A valine in one of the target's strands lends both its side chain and its backbone to this binding site, beside a helix lined with leucines. The target is a SIMPL domain-containing protein from Micrococcaceae, and the binder is a 66-residue minibinder. All structures and binding effects here are computed, with no experimental measurements behind them.

Target sequence: MSKKKFITMNGSATVSEVPDLMSISLAIEARHDQAQGAYSLVAQRSTDMISALSSHTPLVKLATTGIGLRSRTSWHNEENVVVGYEADTSLQLTGVGIEEVSEVLAVALAAGGDYLRINSVTAEVSDPLPAQYQARELAFNDARAKAKQLAALAGCSLGSTLSVKEIRGAVPGPVLRAKAAVMAESSMPVVAGEQELSVHVEVSWELISATKN

Starting binder: MEEVSPSGGQLIIRIKFDNISPRQKQRFIIRLLKDLKDNFKDYNFLAMHMRDNTLIFRFFRRRKSS

That valine is V121. The binder's strand 3 forms backbone hydrogen bonds with target N119, V121 and A123, while its helix 1 lies across target S102, L105, L109 and I118. Every change below is made in the binder, starting from the best design so far.

## Mutant 1: Positions 24, 45, 49 and 51

The changes are Q24→E, F45→L, H49→F and R51→K. F45 rests on target M22 and V121, and H49 on target S120, while Q24 and R51 make no lasting contact. This form of the binder is predicted to grip the target far less tightly. No reliable bound arrangement emerges. Leucine may underfill the space occupied by the ring of F45, but the other changes could also be responsible.

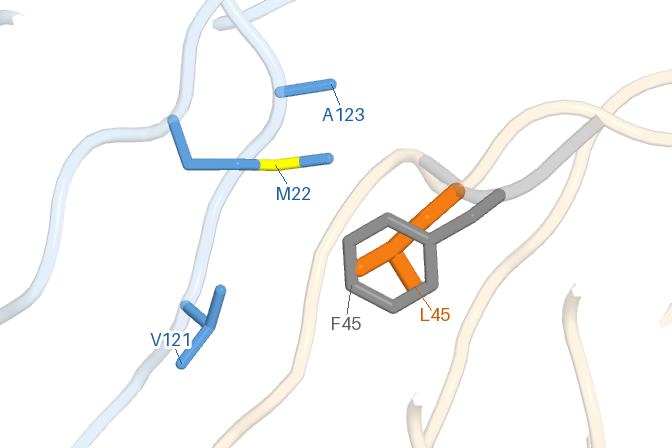
F45→L overlaid on the earlier pose near target M22, V121 and A123, with the old side chain gray, the new one orange and target residues blue. Throughout, dashed lines are the polar contacts of just the one model drawn; only those that persist from model to model count as bonds in the text.

## Mutant 2: Positions 33, 46, 47 and 51

This mutant combines L33→A, L46→M, A47→R and R51→K. L33 grazes target V101, L105 and V121, the backbone of L46 bonds to target A123, A47 sits against target T122, and R51 is free of steady contacts. Together, the changes sharply reduce predicted binding, leaving the binder's position uncertain. Arginine may be too bulky for position 47, or shortening L33 may leave a cavity.

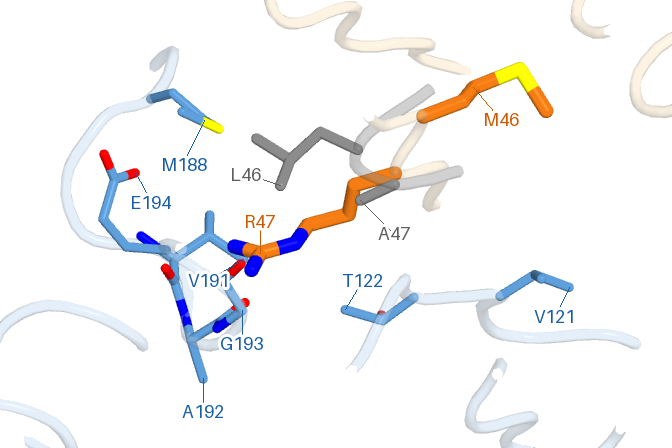
L46→M and A47→R overlaid on the earlier pose near target V121, T122 and M188.

## Mutant 3: Position 60

F60→Q replaces a strand 4 residue that has no stable contact with the target. The resulting variant is predicted to bind better. Glutamine makes no stable contact either, although the binder shifts on the target, so the contacts do not explain the gain. Q60 is carried forward.

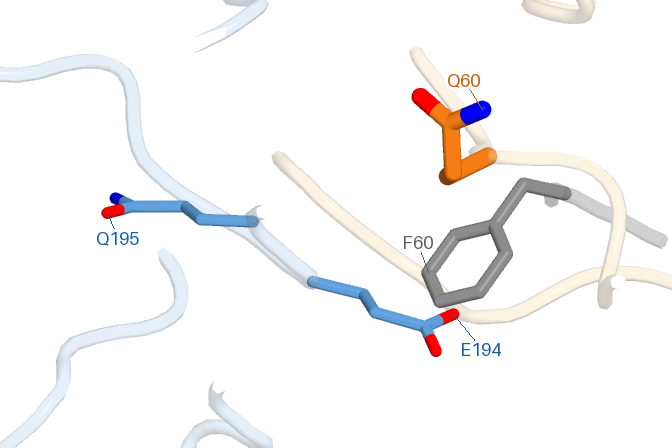
F60→Q near target E194 and Q195.

## Mutant 4: Positions 37, 46 and 63

Here the changes are K37→E, L46→M and R63→E. K37 brushes target I98, L46 pairs with the backbone of target A123, and the loop residue R63 forms a salt bridge with target E196. Against the best design so far, this mutant likely loses heavily on binding. Its placement cannot be predicted reliably. Two positive charges become negative, and turning the attraction to target E196 into repulsion is one plausible cause.

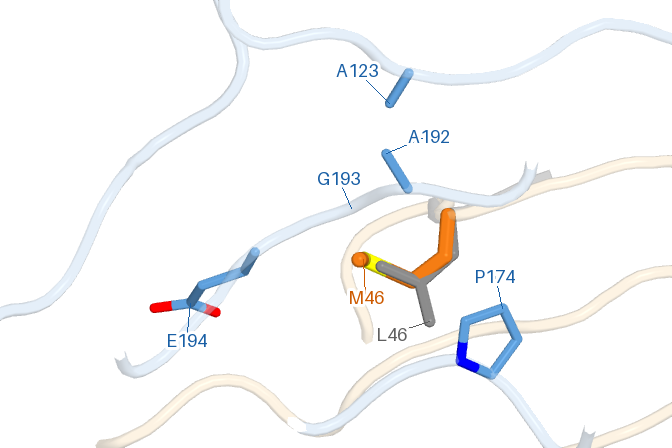
L46→M overlaid on the earlier pose near target A123, G193 and E194.

## Mutant 5: Positions 10, 46, 48 and 50

This mutant carries Q10→H, L46→F, M48→F and M50→T. Q10 lightly touches target V175. L46, M48 and M50 hydrogen-bond through their backbones to target A123, V121 and N119, respectively, and M48 also lies against target S120 and V121. When these changes are introduced, the predicted complex is much weaker, with no dependable geometry. Backbone pairing needs the strands to approach closely, and two new rings may hold them apart.

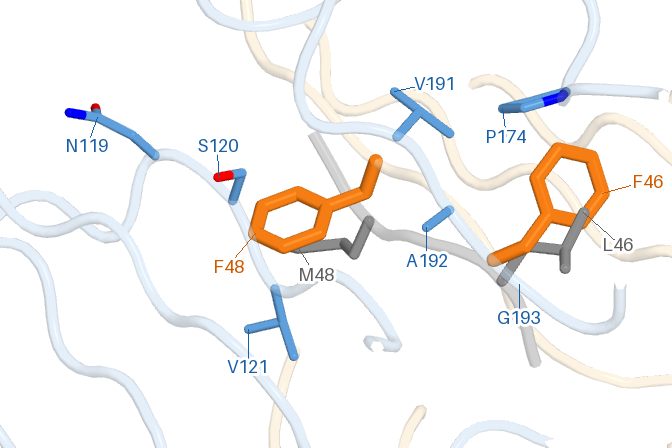
L46→F and M48→F overlaid on the earlier pose near target N119, S120, V121 and V191.

## Mutant 6: Positions 10, 27, 46 and 48

The changes are Q10→S, R27→F, L46→K and M48→Y. Q10 and R27 only skim target V175 and L109, respectively, while L46 and M48 pair with the target strand at A123 and V121. This form is expected to hold the target much less tightly, and no convincing complex is found. As in mutant 5, a ring at 48 may crowd the strand, though the charge at 46 is another suspect.

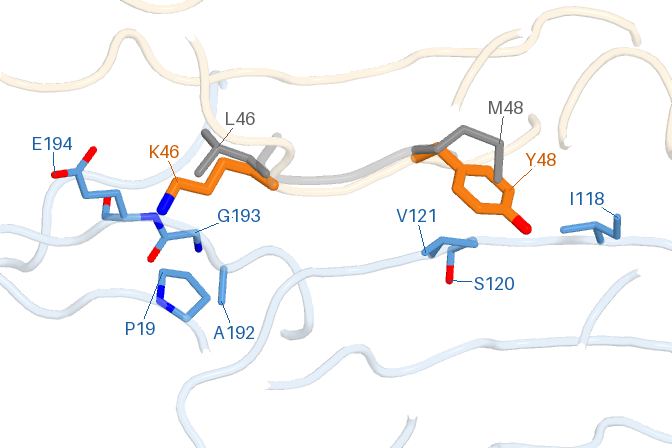
L46→K and M48→Y overlaid on the earlier pose near target P19, S120 and V121.

## Mutant 7: Position 22

P22→A alters the beginning of helix 1, where the proline leans on target R117. The effect is to reduce predicted binding. The binder shifts, and alanine only grazes target D114 and R117. Proline is well suited to the first turn of a helix, so its ring probably supplies both contact surface and useful rigidity.

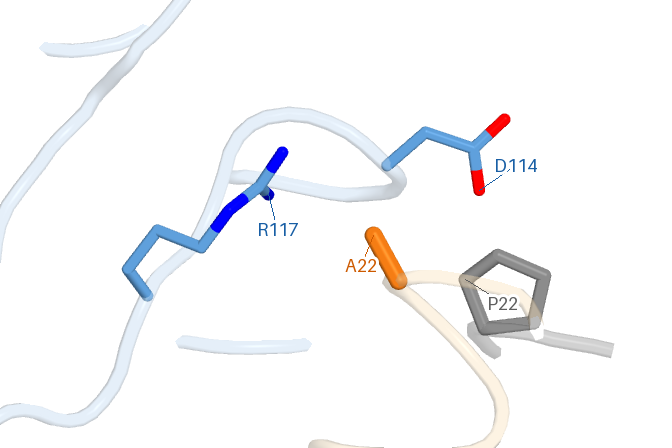
P22→A beside target D114 and R117.

## Mutant 8: Positions 6 and 58

P6→R is paired with R58→F. P6 has no lasting target contact, and R58, on strand 4, just reaches target M183. This variant binds the target better in the prediction. The binder repositions, and F58 settles against target P189 and V191, while R6 makes no steady contact. An aromatic ring should suit this nonpolar loop better than a charged group, although neither change is tested alone. Both are kept.

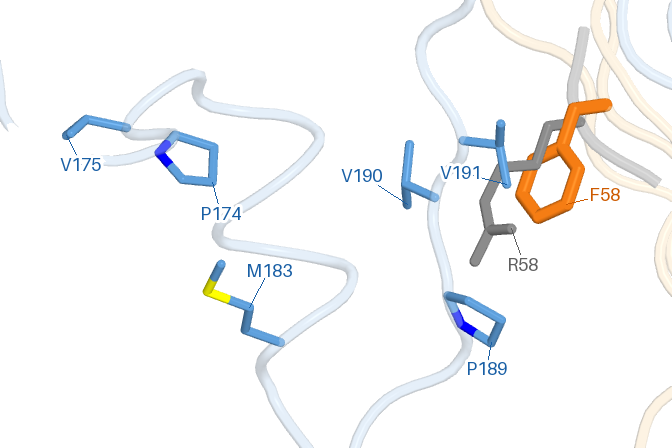
R58→F near target M183, P189, V190 and V191.

## Mutant 9: Positions 45, 48, 49 and 50

F45→L, M48→I, H49→F and M50→V all fall in strand 3. F45 contacts target M22 and V121, M48 contacts S120 and V121, H49 contacts S120, and M50 pairs with N119. Compared with the best design so far, the mutant likely loses by a wide margin on binding. No trustworthy binding mode appears. Isoleucine and valine generally favor strands, but their branching near the backbone may fit poorly here. The changes at 45 and 49, shared with mutant 1, could equally account for the loss.

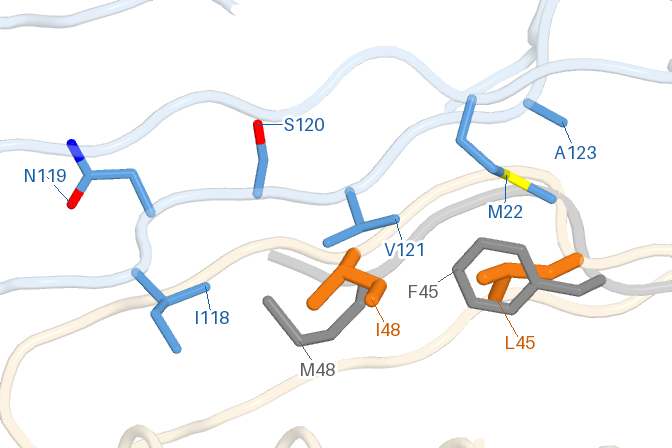
M48→I and F45→L overlaid on the earlier pose near target M22, S120 and V121.

## Mutant 10: Positions 10, 12, 48 and 58

The changes are Q10→L, I12→W, M48→A and F58→A. Q10 and I12 brush target V190, M48 lies on target S120 and V121, and F58 covers target P189 and V191. With these changes, the modelled complex is far weaker and has no well-defined arrangement. The alanines probably strip nonpolar surface from two patches at once, and the large tryptophan may add strain.

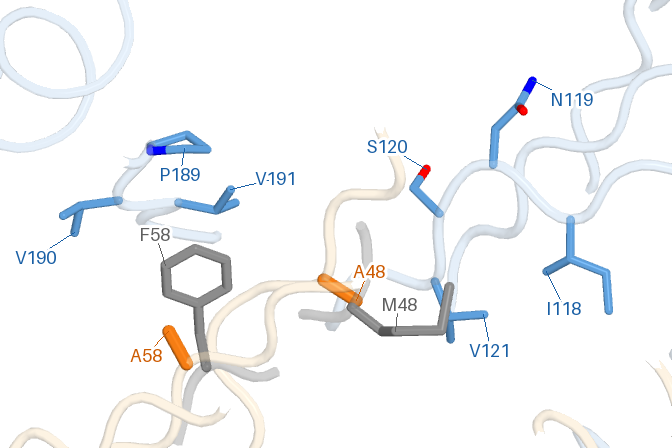
M48→A and F58→A overlaid on the earlier pose near target S120, V121, P189 and V191.

## Mutant 11: Positions 26, 46 and 52

This mutant combines Q26→A, L46→M and D52→N. Q26 touches target L109, L116, R117 and I118, and hydrogen-bonds to the I118 backbone. L46 pairs with target A123 and touches target Q195, while D52 has no steady partner. This form is predicted to grip the target more tightly.

A26 gives up the hydrogen bond but still contacts target L109 and I118, and M46 preserves the backbone pairing. As the binder shifts, R23 gains packing against target D114, and H49 against target M188. A small residue at 26 may let the helix seat better, though the credit belongs to the set. L46→M also appears in mutants 2 and 4, which suggests that their losses arise from other changes. All three changes are retained.

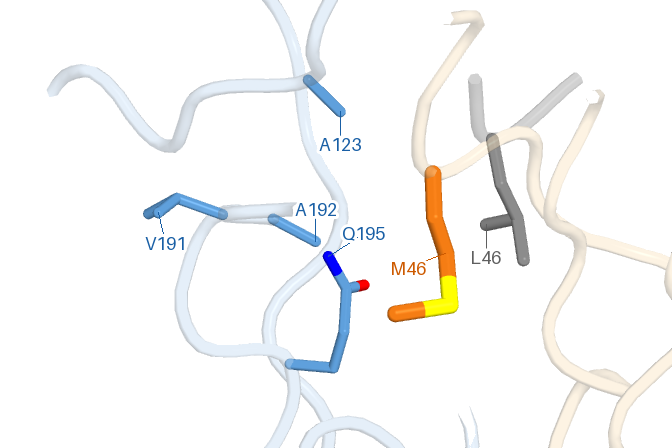
L46→M near target A123, V191, A192 and Q195.

## Mutant 12: Positions 23, 56 and 58

The changes are R23→Q, I56→Q and F58→M. R23 lies against target G113 and forms a salt bridge with target D114, while I56 and F58 now rest on target M188 and V190, respectively. The combination lowers predicted binding. Q23 still touches target D114, Q56 meets M188, and M58 reaches V190 and V191. The lost salt bridge is a likely cause, and a polar glutamine against the nonpolar loop may contribute.

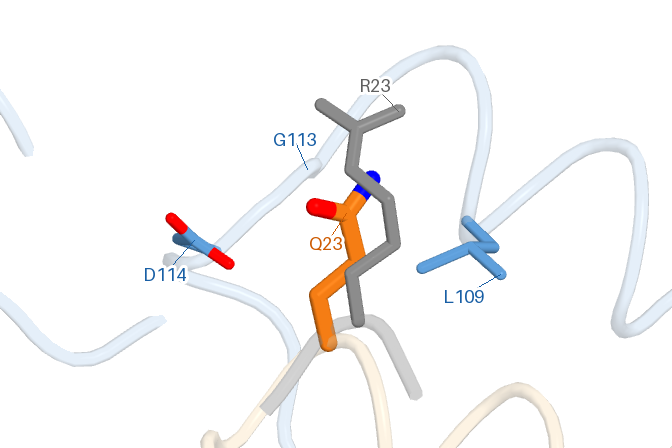
R23→Q beside target L109, G113 and D114.

## Mutant 13: Positions 37, 39, 44 and 48

This mutant carries K37→M, N39→E, N44→R and M48→L. K37 currently forms a salt bridge with target E99, N39 has no lasting contact, and N44 grazes target Q195. M48 touches target S120 and pairs with V121. The variant is expected to bind the target better.

L48 keeps the backbone bond and fits against both target S120 and V121. M37 loses the salt bridge and brushes target I98, R44 skims target V18, P19 and I98, and E39 remains free. Elsewhere, R23 adds a backbone hydrogen bond to target D114, L33 meets target V101, and I56 meets target P189, while H49 leaves target M188. Leucine may fill the space at 48 without a ring's bulk or isoleucine's early branch, but its contribution is not isolated. All four changes are kept.

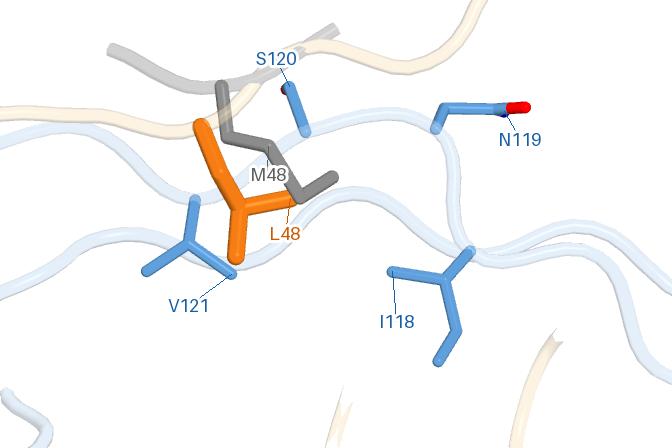
M48→L against target I118, N119, S120 and V121.

## Mutant 14: Positions 23, 26, 45 and 51

The changes are R23→D, A26→I, F45→I and R51→D. R23 engages target G113 and D114, A26 sits on target L109 and I118, and F45 contacts target M22, I98 and V121. R51 has no steady partner. Against the best design so far, this mutant likely suffers a large loss in binding, and its position is unresolved. Aspartate at 23 would face the like charge of target D114, while the isoleucines may crowd position 26 and underfill position 45.

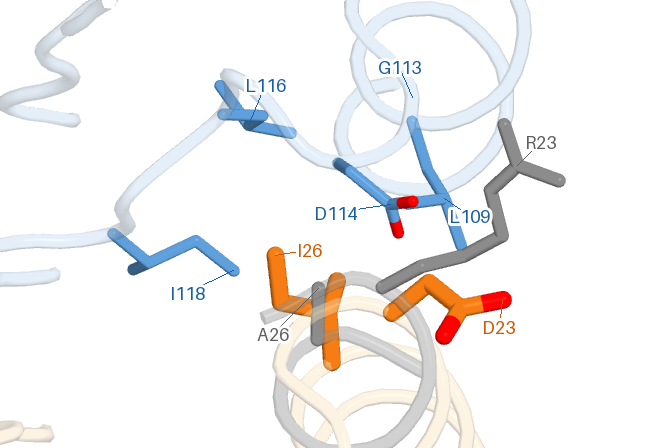
A26→I and R23→D near target L109, D114 and I118.

## Mutant 15: Positions 51 and 56

R51→M is paired with I56→L. R51 makes no stable target contact, and I56 rests on target P189. When these changes are introduced, the predicted complex is about as tight as before. M51 also lacks a partner, and L56 touches target P189 only lightly. Both positions seem to tolerate these replacements, but neither change is adopted.

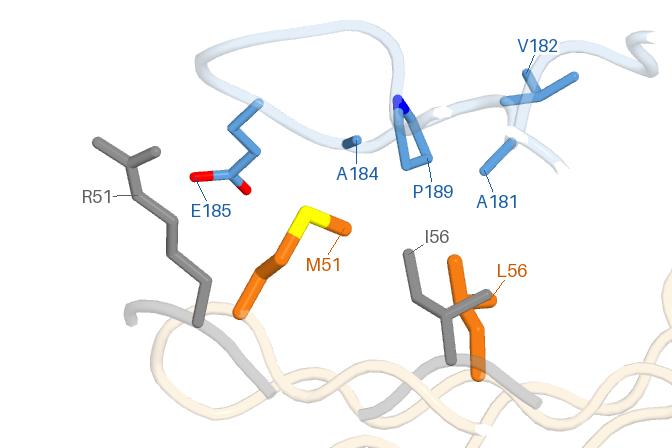
I56→L and R51→M near target V182, E185 and P189.

## Mutant 16: Position 30

I30→F changes a helix 1 residue nestled against target S102, L105 and L109. This form of the binder is predicted to grip far less tightly, with no credible bound structure. Because the change stands alone, the loss can be assigned to it. The ring is probably too large for the space between the two helices.

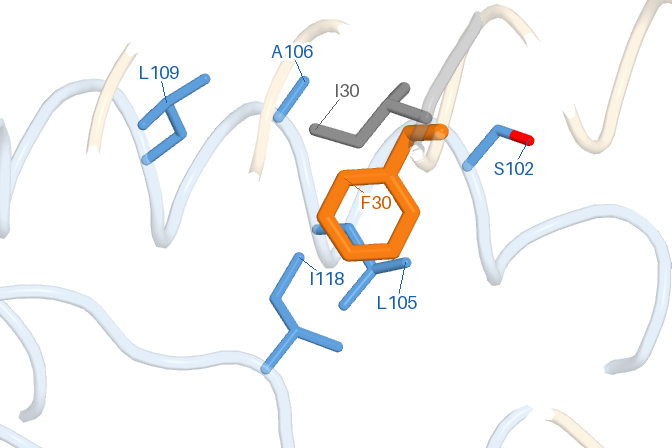
I30→F overlaid on the earlier pose near target S102, L105, L109 and I118.

## What the target favors

The best design overall is mutant 13, which accumulates the changes of mutants 3, 8, 11 and 13. Its interface is modelled with confidence, and its predicted binding is far better than that of the starting design.

Final binder: MEEVSRSGGQLIIRIKFDNISPRQKARFIIRLLKDLMDEFKDYRFMALHMRNNTLIFFFQRRRKSS

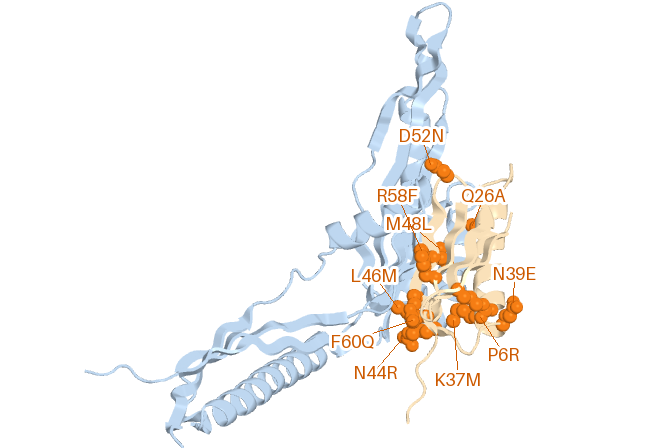
The final complex, with the target pale blue, the binder pale orange and side chains that differ from the start shown as orange spheres.

The predictions favor a binder strand whose positions 46, 48 and 50 pair with the backbone of target A123, V121 and N119. Along it, the preferred set is an aromatic F45 against target M22, I98 and V121, a flexible M46, a small A47 and an aliphatic L48. Strand 4 adds nonpolar contact through I56 and F58 on the target loop around P189 and V191.

On helix 1, the predictions favor a rigid P22 by target R117, a positive R23 facing target D114, a small A26 over target L109 and I118, and a medium-sized I30 against the target helix. The clearest things to avoid, each tested alone, are phenylalanine at 30 and alanine at 22. Evidence from combined changes also argues against shrinking F45, placing a ring or alanine at 48, and putting negative charge at 23 or at 63, where the final design's arginine forms a salt bridge with target E194.